Scientist: The target is acyloxyacyl hydrolase from Crenobacter, possibly just one domain of it: MGRIVTGVAVCVLAQAAWAVDAVGLSVGQVSRPHWQGELDDLRVALGWTLPWRWLDDDTGALVTRAELEAGRHDTETGRVWSVSALPVLHYRFKTVRAGWGPFVEAGLGLAWLSETVWAPGYDLSSRWQFASRLGVGYAFGAHELSAEARHFSNGGLKHPNPGADMFALRYRWLL

The starting nanobody, numbered sequentially along its chain, is: DVQLQASGGGSVQAGGSLRLSCVASQNLSIFPRVGWYRQVPGSQRERVALIHDDVEIFAGSVEGRFTISRDNAKNSIYLQMNNLKPEDSAVYYCRASNFLEYWGQGTQVTVSS

The predicted pose of the binder on its target:
């Protein structure tokens, strides 16, 4: 199962590489199950801006995006890899300078984890997780910087469901 | 299938201006990214200008001289080229993309000194 899913993700990435319109790098920390004060959450992302927009007025615009993301999470029990696919709602406030301004965003999608035990006695129970993201940041033309919170949960479909939390700083480059 | 038709090229003296147009065969609003690229024979195609949602990005060599716009009602993408230089001579191609990308056939721009 893991090899089939990985193969499909790689094929989608290879086909989408021609139309990929953003790349992202996140560096941060796993805060649950354990906050160690180290940079143990590292992610890279490929992104696409989707055509749907809402609330487009003088204040701002709600933009839709899709992301495929690979992550490395160093946990108490070892290194965990993740692959995530998230639709994202991105609200960008308009300023006097077009393409510049603060933004907030929220995403909810699916992730696959290479391991489910993140600490002794701390089992996420499923390799498949719901992945969520909240972020606040600032866009400088083609560049975005943000602070983000991320969460894995199996949605209570398997027990236990303690979840995992990460906080990170993110740079995104619009290509 | 989306088709892009580029036009507006021609010959002009250095310091002159040209306006390129690109008309899409279908609804242009489904493309969050639209732009113009140029190619000199024997060289790689290079990006000249891009609109990515509300962000305009220009090649350093044309910044301040070129402007880009889109008109979704007319399914059109425009490149206004001012203060043209001989090194701007190339075939100019428009591009529109979402998950897939589509290219125009190109329009020749020639700037004589």

Colleague: All structures and binding effects here are computational predictions, not measurements.

Scientist: What happens on changing the binder's phenylalanine 99 to isoleucine, in CDR3?

Colleague: Predicted affinity holds steady, so the starting design remains the incumbent. Phe99 rests against the target's Trp48, while isoleucine lies against its Leu50 instead. One hydrophobic contact seems to stand in for the other.

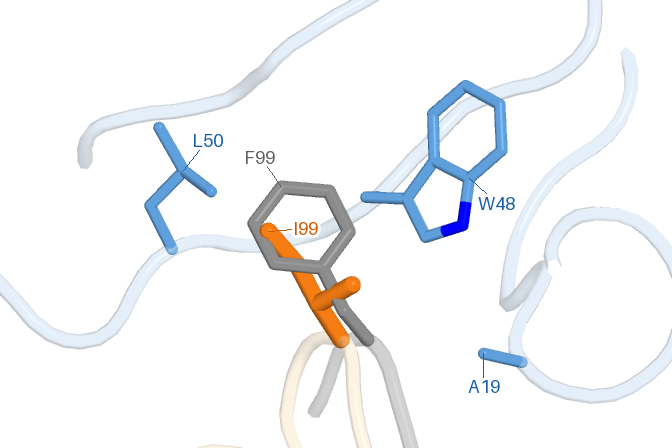
Phenylalanine 99 to isoleucine near target Ala19, Trp48 and Leu50, with the old side chain gray, the new one orange and target residues blue. Dashes in these pictures mark polar contacts in a single prediction; a bond that most other predictions lack is treated as absent in the text.

Scientist: And arginine 33 to valine, in CDR1?

Colleague: That is predicted to strengthen binding, and it becomes the incumbent. Valine keeps arginine's contact with target Asp21 but gives up its hydrogen bond to the backbone of target Leu175. Binder Pro32 gains contact with the target's Leu50 and Pro51, and binder His52 trades a hydrogen bond to target Thr49 for one to the Asp21 backbone. The shorter side chain may let its neighbours settle closer.

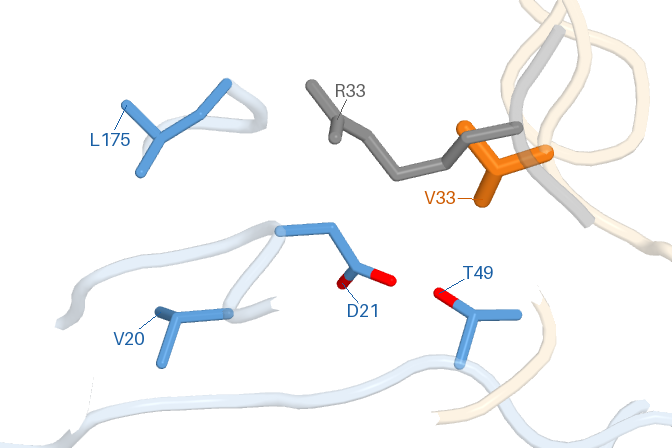
Arginine 33 to valine, with target Val20, Asp21, Thr49 and Leu175.

Scientist: With Val33 in place, what does phenylalanine 99 to isoleucine do?

Colleague: Predicted binding is about the same, and the incumbent stays. Both residues touch target Trp18 and form a backbone hydrogen bond with target Ala19, which needs no particular side chain. Contact again moves from the target's Trp48 to its Leu50.

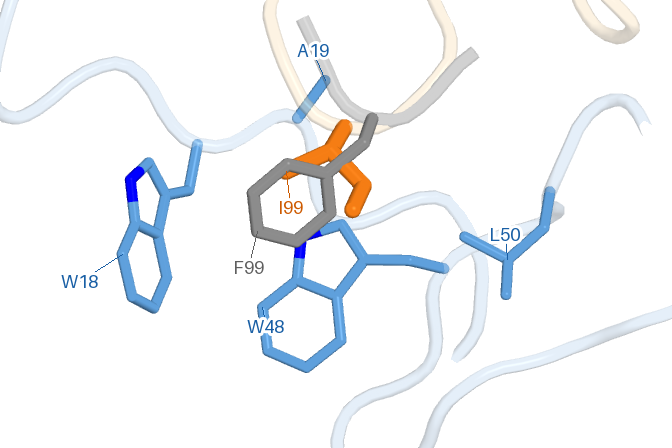
Phenylalanine 99 to isoleucine, with target Trp18, Ala19, Trp48 and Leu50.

Scientist: What about proline 32 to tryptophan and valine 33 to glutamine, plus aspartate 53 to tryptophan in CDR2?

Colleague: Predicted affinity falls sharply, and the design is dropped. In the incumbent, Pro32 fits against the target's Thr49, Leu50 and Pro51, Val33 meets its Asp21, and Asp53 forms a salt bridge with its Arg53. The new design has no reliable placement, so I cannot describe its contacts. The larger side chains may crowd the interface, but no single change can be blamed.

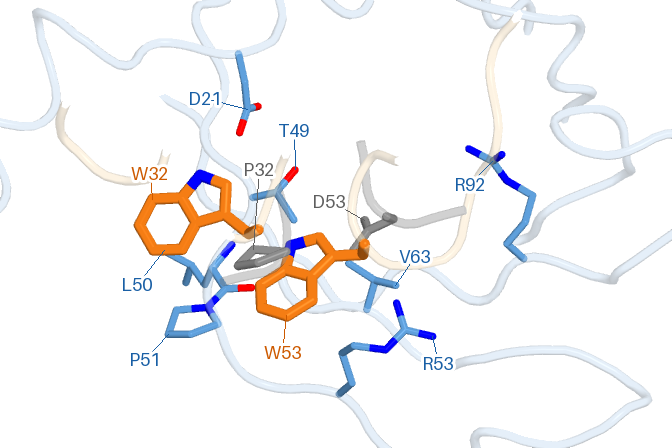
Aspartate 53 to tryptophan and proline 32 to tryptophan, with target Asp21, Thr49, Leu50, Pro51 and Arg53.

Scientist: How does a design fare with isoleucine 30 to leucine, histidine 52 to asparagine and phenylalanine 99 to isoleucine?

Colleague: It is more likely to bind, by the model, and all three changes carry forward. In CDR1, residue 30 only grazes target Pro51 either way. In CDR2, His52 hydrogen-bonds to target Asp21 and touches Leu174, whereas the smaller Asn52 hydrogen-bonds to target Thr49. Ile99 lies against the target's Trp48 and Leu50, without phenylalanine's contacts to Trp18 and Ala19. Binder Leu100 gains target Gln15, and binder Val55 loses target Gly99. Isoleucine 99 made no difference alone, which suggests that the other changes, or the combination, matter.

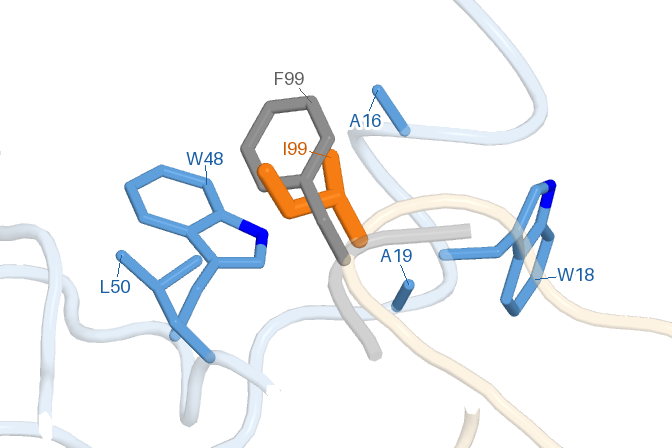
Phenylalanine 99 to isoleucine, with target Trp18, Ala19, Trp48 and Leu50.

Scientist: Next is valine 55 to tyrosine in CDR2, with serine 97 to histidine and glutamate 101 to serine in CDR3.

Colleague: Together they are predicted to weaken binding greatly, so the incumbent stands. Val55 sits against the target's Gly141 and Leu174, Ser97 brushes its Asp21, and Glu101 leans on its Trp18. After the changes, the model cannot place the binder with confidence. Tyrosine may be too big for valine's spot, though the other changes could be responsible.

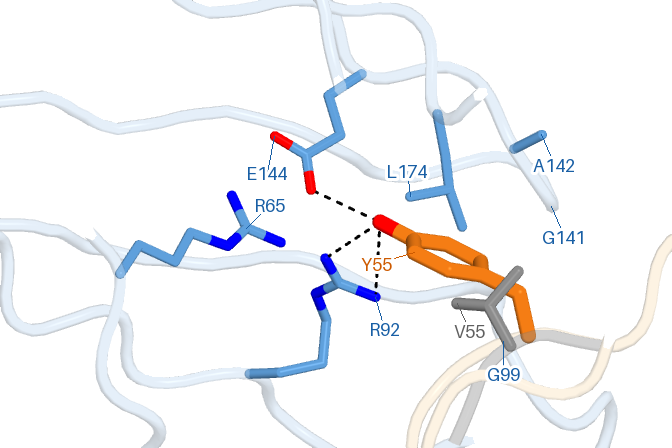
Valine 55 to tyrosine, with target Gly99, Gly141, Ala142 and Leu174.

Scientist: What about valine 33 to phenylalanine with the binder's leucine 50 to methionine, in CDR2?

Colleague: This design is far less likely to bind, by the model, and is set aside. Val33 lightly touches target Asp21 and Thr49, and phenylalanine just reaches Asp21 and Leu175. Where the binder's Leu50 skims target Leu175, methionine presses on both Leu174 and Leu175, and framework Arg47 also comes against Leu175. These added contacts do not explain the loss.

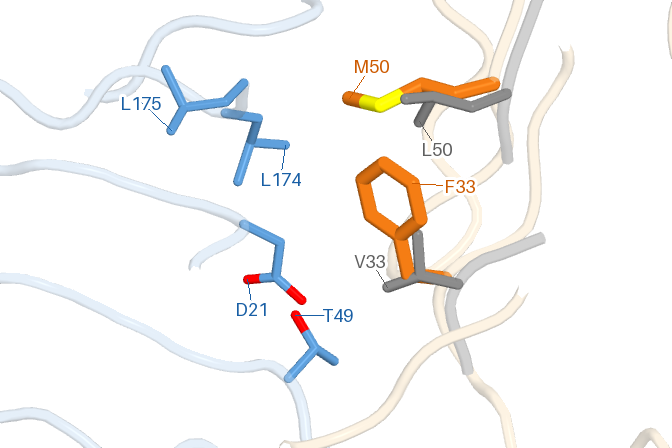
Leucine 50 to methionine and valine 33 to phenylalanine, with target Asp21, Thr49, Leu174 and Leu175.

Scientist: And aspartate 54 to tyrosine in CDR2, with asparagine 98 to glutamine and leucine 100 to methionine in CDR3?

Colleague: Predicted affinity falls, and none is kept. Asp54 forms salt bridges with the target's Arg53 and Arg92. Tyrosine instead hydrogen-bonds to its Arg53 and Asp56 and lies against Arg53, Ala61 and Lys94. Residue 98 loses its faint touch on target Thr49, and residue 100 exchanges target Gln15 for a glancing contact with Ala19. Binder Asp53 gains a salt bridge to target Arg65. Removing a negative charge beside arginines is a plausible cost, but it is not isolated here.

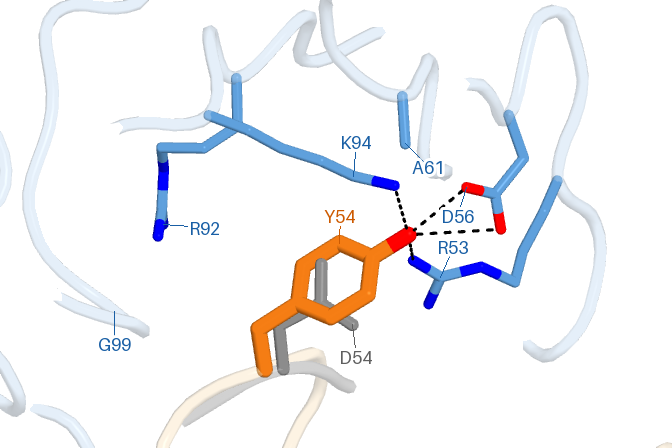
Aspartate 54 to tyrosine, with target Arg53, Asp56, Ala61, Arg92 and Lys94.

Scientist: What does the binder's leucine 50 to arginine do alone?

Colleague: It is predicted to diminish binding, so leucine stays. Arginine turns a slight touch on target Leu175 into close contact and hydrogen-bonds to the backbones of Leu174 and Leu175. Binder Ile99 gains a backbone hydrogen bond to target Ala19, but binder Leu100 and Glu101 lose the target's Gln15 and Trp18. As with methionine, a longer side chain here may disturb the fit elsewhere.

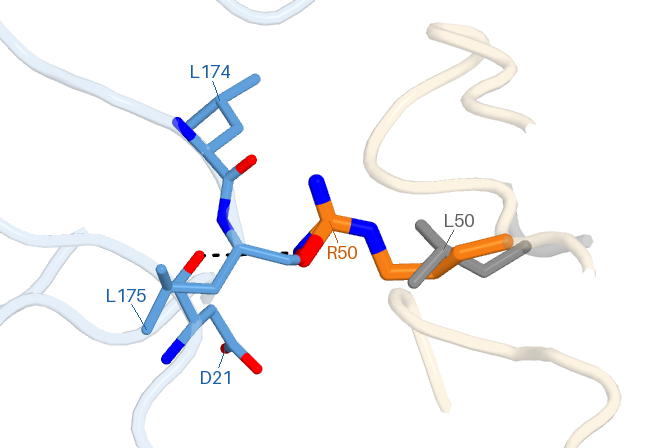
Leucine 50 to arginine, with target Asp21, Leu174 and Leu175.

Scientist: And valine 55 to threonine?

Colleague: The model sees no real change in affinity, and the incumbent keeps valine. Threonine has nearly the same branched shape and meets the same target residues, Gly141 and Leu174, although binder Leu100 loses target Gln15. Shape may matter more at position 55 than being strictly nonpolar.

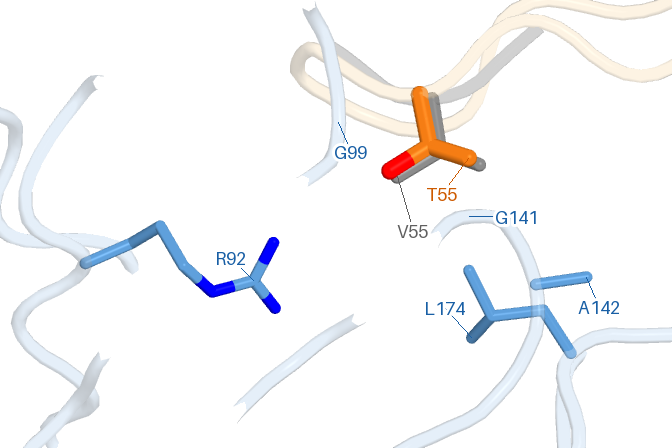
Valine 55 to threonine, with target Gly141, Ala142 and Leu174.

Scientist: How about leucine 100 to phenylalanine?

Colleague: Binding is predicted to stay level, so it is not adopted. Leucine rests on target Gln15, while the aromatic ring finds target Trp18, apparently an even exchange.

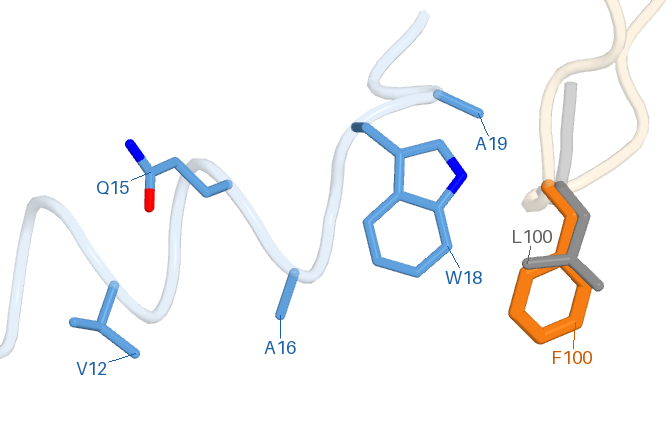
Leucine 100 to phenylalanine, with target Gln15, Ala16 and Trp18.

Scientist: And leucine 100 to histidine?

Colleague: Predicted affinity is essentially unchanged, as is the incumbent. Histidine leaves target Gln15 and only skims Ala16 and Ala17. Binder Ile99 picks up target Trp18 and a backbone hydrogen bond to Ala19, while binder Glu101 moves from Trp18 to Ala19. This part of CDR3 seems to have several comparable arrangements.

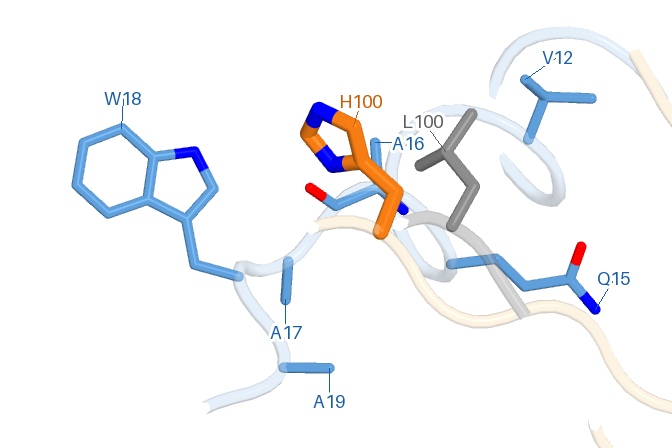
Leucine 100 to histidine, with target Gln15, Ala16, Ala17, Trp18 and Ala19.

Scientist: What follows from arginine 95 to methionine, also in CDR3, with leucine 100 to serine?

Colleague: The pair is predicted to diminish binding severely and is discarded. Arg95 lightly touches target Trp18 and Ala19, while methionine makes no lasting contact. Serine gives up target Gln15 and scarcely reaches Ala19, and the binder shifts on the target. Such modest contacts hardly explain so large a loss. Arg95 might support the loop's shape, or position 100 might need some bulk.

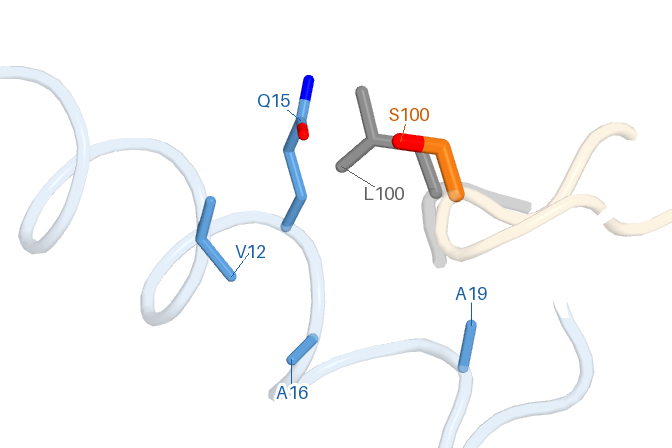
Leucine 100 to serine, with target Val12, Gln15, Ala16 and Ala19.

Scientist: What about the binder's aspartate 53 to asparagine?

Colleague: Predicted affinity rises, making this the incumbent. The salt bridge with target Arg53 becomes a hydrogen bond, contact with target Val63 remains, and binder Val33 now sits against target Thr49. A neutral amide may be easier to bury beside a hydrophobic valine, while binder Asp54 still offers the arginine a negative charge.

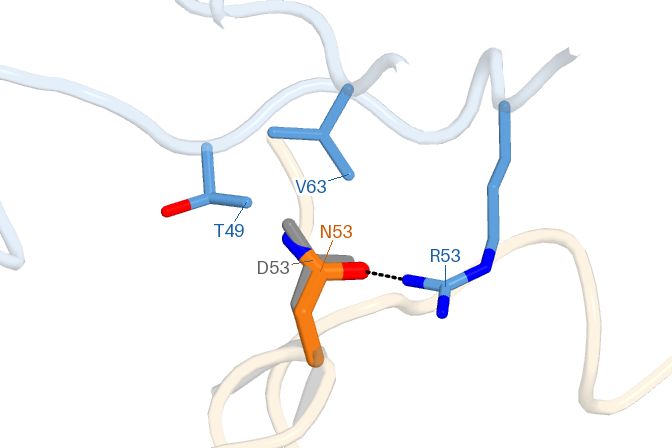
Aspartate 53 to asparagine, with target Thr49, Arg53 and Val63.

Scientist: And asparagine 98 to threonine with glutamate 101 to alanine?

Colleague: They are predicted to boost binding, and both join the incumbent. Asn98 brushes the target's Ala19, Asp21, Trp48, Thr49 and Pro51, whereas threonine makes a definite hydrogen bond to the Thr49 backbone. Alanine gives up glutamate's contact with target Trp18 and lightly touches Gln15, Ala16 and Ala19. The new bond could anchor the loop, and shedding a charge near nonpolar residues could help, but their effects cannot be separated.

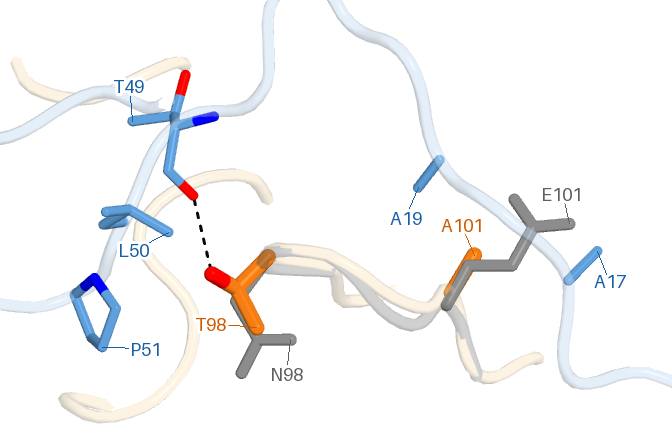
Asparagine 98 to threonine and glutamate 101 to alanine, with the old binder laid onto the new pose near target Ala17, Ala19, Thr49 and Pro51.

Scientist: What happens with isoleucine 57 to phenylalanine, in CDR2, and alanine 101 to serine?

Colleague: The design is less likely to bind, by the model, so neither is retained. Phenylalanine meets target Ala142 and Leu174 just as isoleucine does, and serine still grazes target Gln15 and Ala19, though not Ala16. However, binder Asn52 loses target Leu174 and binder Ile99 loses target Trp48. The ring may nudge the binder away, though serine could contribute.

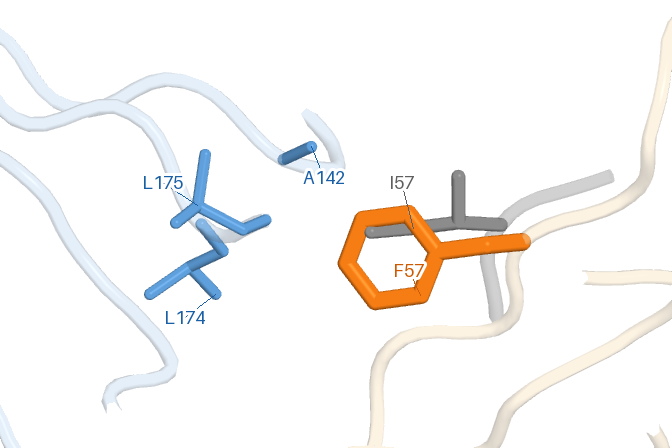
Isoleucine 57 to phenylalanine, with target Ala142, Leu174 and Leu175.

Scientist: And aspartate 54 to glycine with isoleucine 99 to proline?

Colleague: That is predicted to weaken binding, and the incumbent holds. Glycine loses the salt bridge to target Arg53, while proline keeps isoleucine's contacts with the target's Trp48 and Leu50. Binder Arg47 gains contact with target Leu175, but binder Asn52 loses Leu174 and Thr98 loses its bond to the Thr49 backbone. Either the missing charge or proline's constraint on the loop could be responsible.

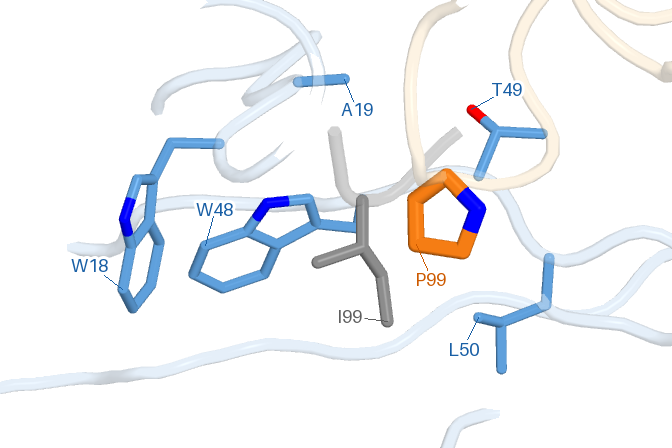
Isoleucine 99 to proline, with target Trp48, Thr49 and Leu50.

Scientist: Which design comes out best overall?

Colleague: The one carrying Leu30, Val33, Asn52, Asn53, Thr98, Ile99 and Ala101. It is predicted to bind far more strongly than the start, with a confidently modelled interface: DVQLQASGGGSVQAGGSLRLSCVASQNLSLFPVVGWYRQVPGSQRERVALINNDVEIFAGSVEGRFTISRDNAKNSIYLQMNNLKPEDSAVYYCRASTILAYWGQGTQVTVSS

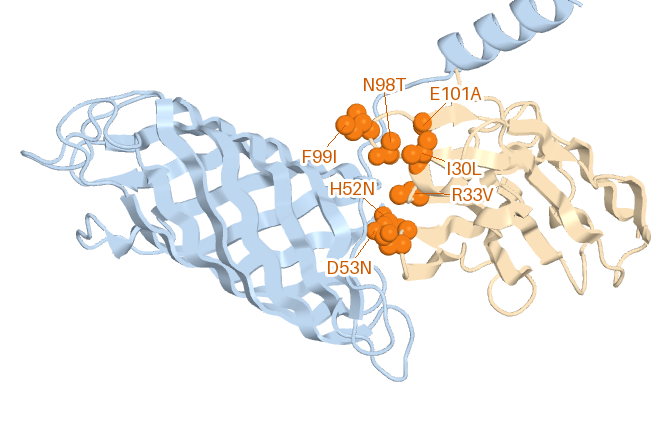
The whole final complex, with the target pale blue, the binder pale orange and side chains that differ from the start as orange spheres.

Scientist: So what does this target want from a binder?

Colleague: The predictions favor compact side chains along the target's stretch from Trp48 to Pro51. The binder's Pro32 and Val33 supply close packing, Asn52 and Thr98 hydrogen-bond to Thr49, and position 99 needs a hydrophobic group, with isoleucine and phenylalanine comparable. At the target's Arg53, they favor a neutral amide at binder 53 beside an aspartate at 54. Near the target's Gly141, Ala142 and Leu174, they favor branched residues, valine or threonine at 55 and isoleucine at 57, with framework Arg47 bonding to the backbone of target Leu175. Position 100 accepts leucine, phenylalanine or histidine, and alanine suits 101 alongside Thr98.

They disfavor arginine at binder 33 or 50, even though it offers hydrogen bonds. Bulky replacements at 32, 33, 53, 55 and 57, and removal of Asp54 or Arg95, also look best avoided, although that evidence comes only from combined changes.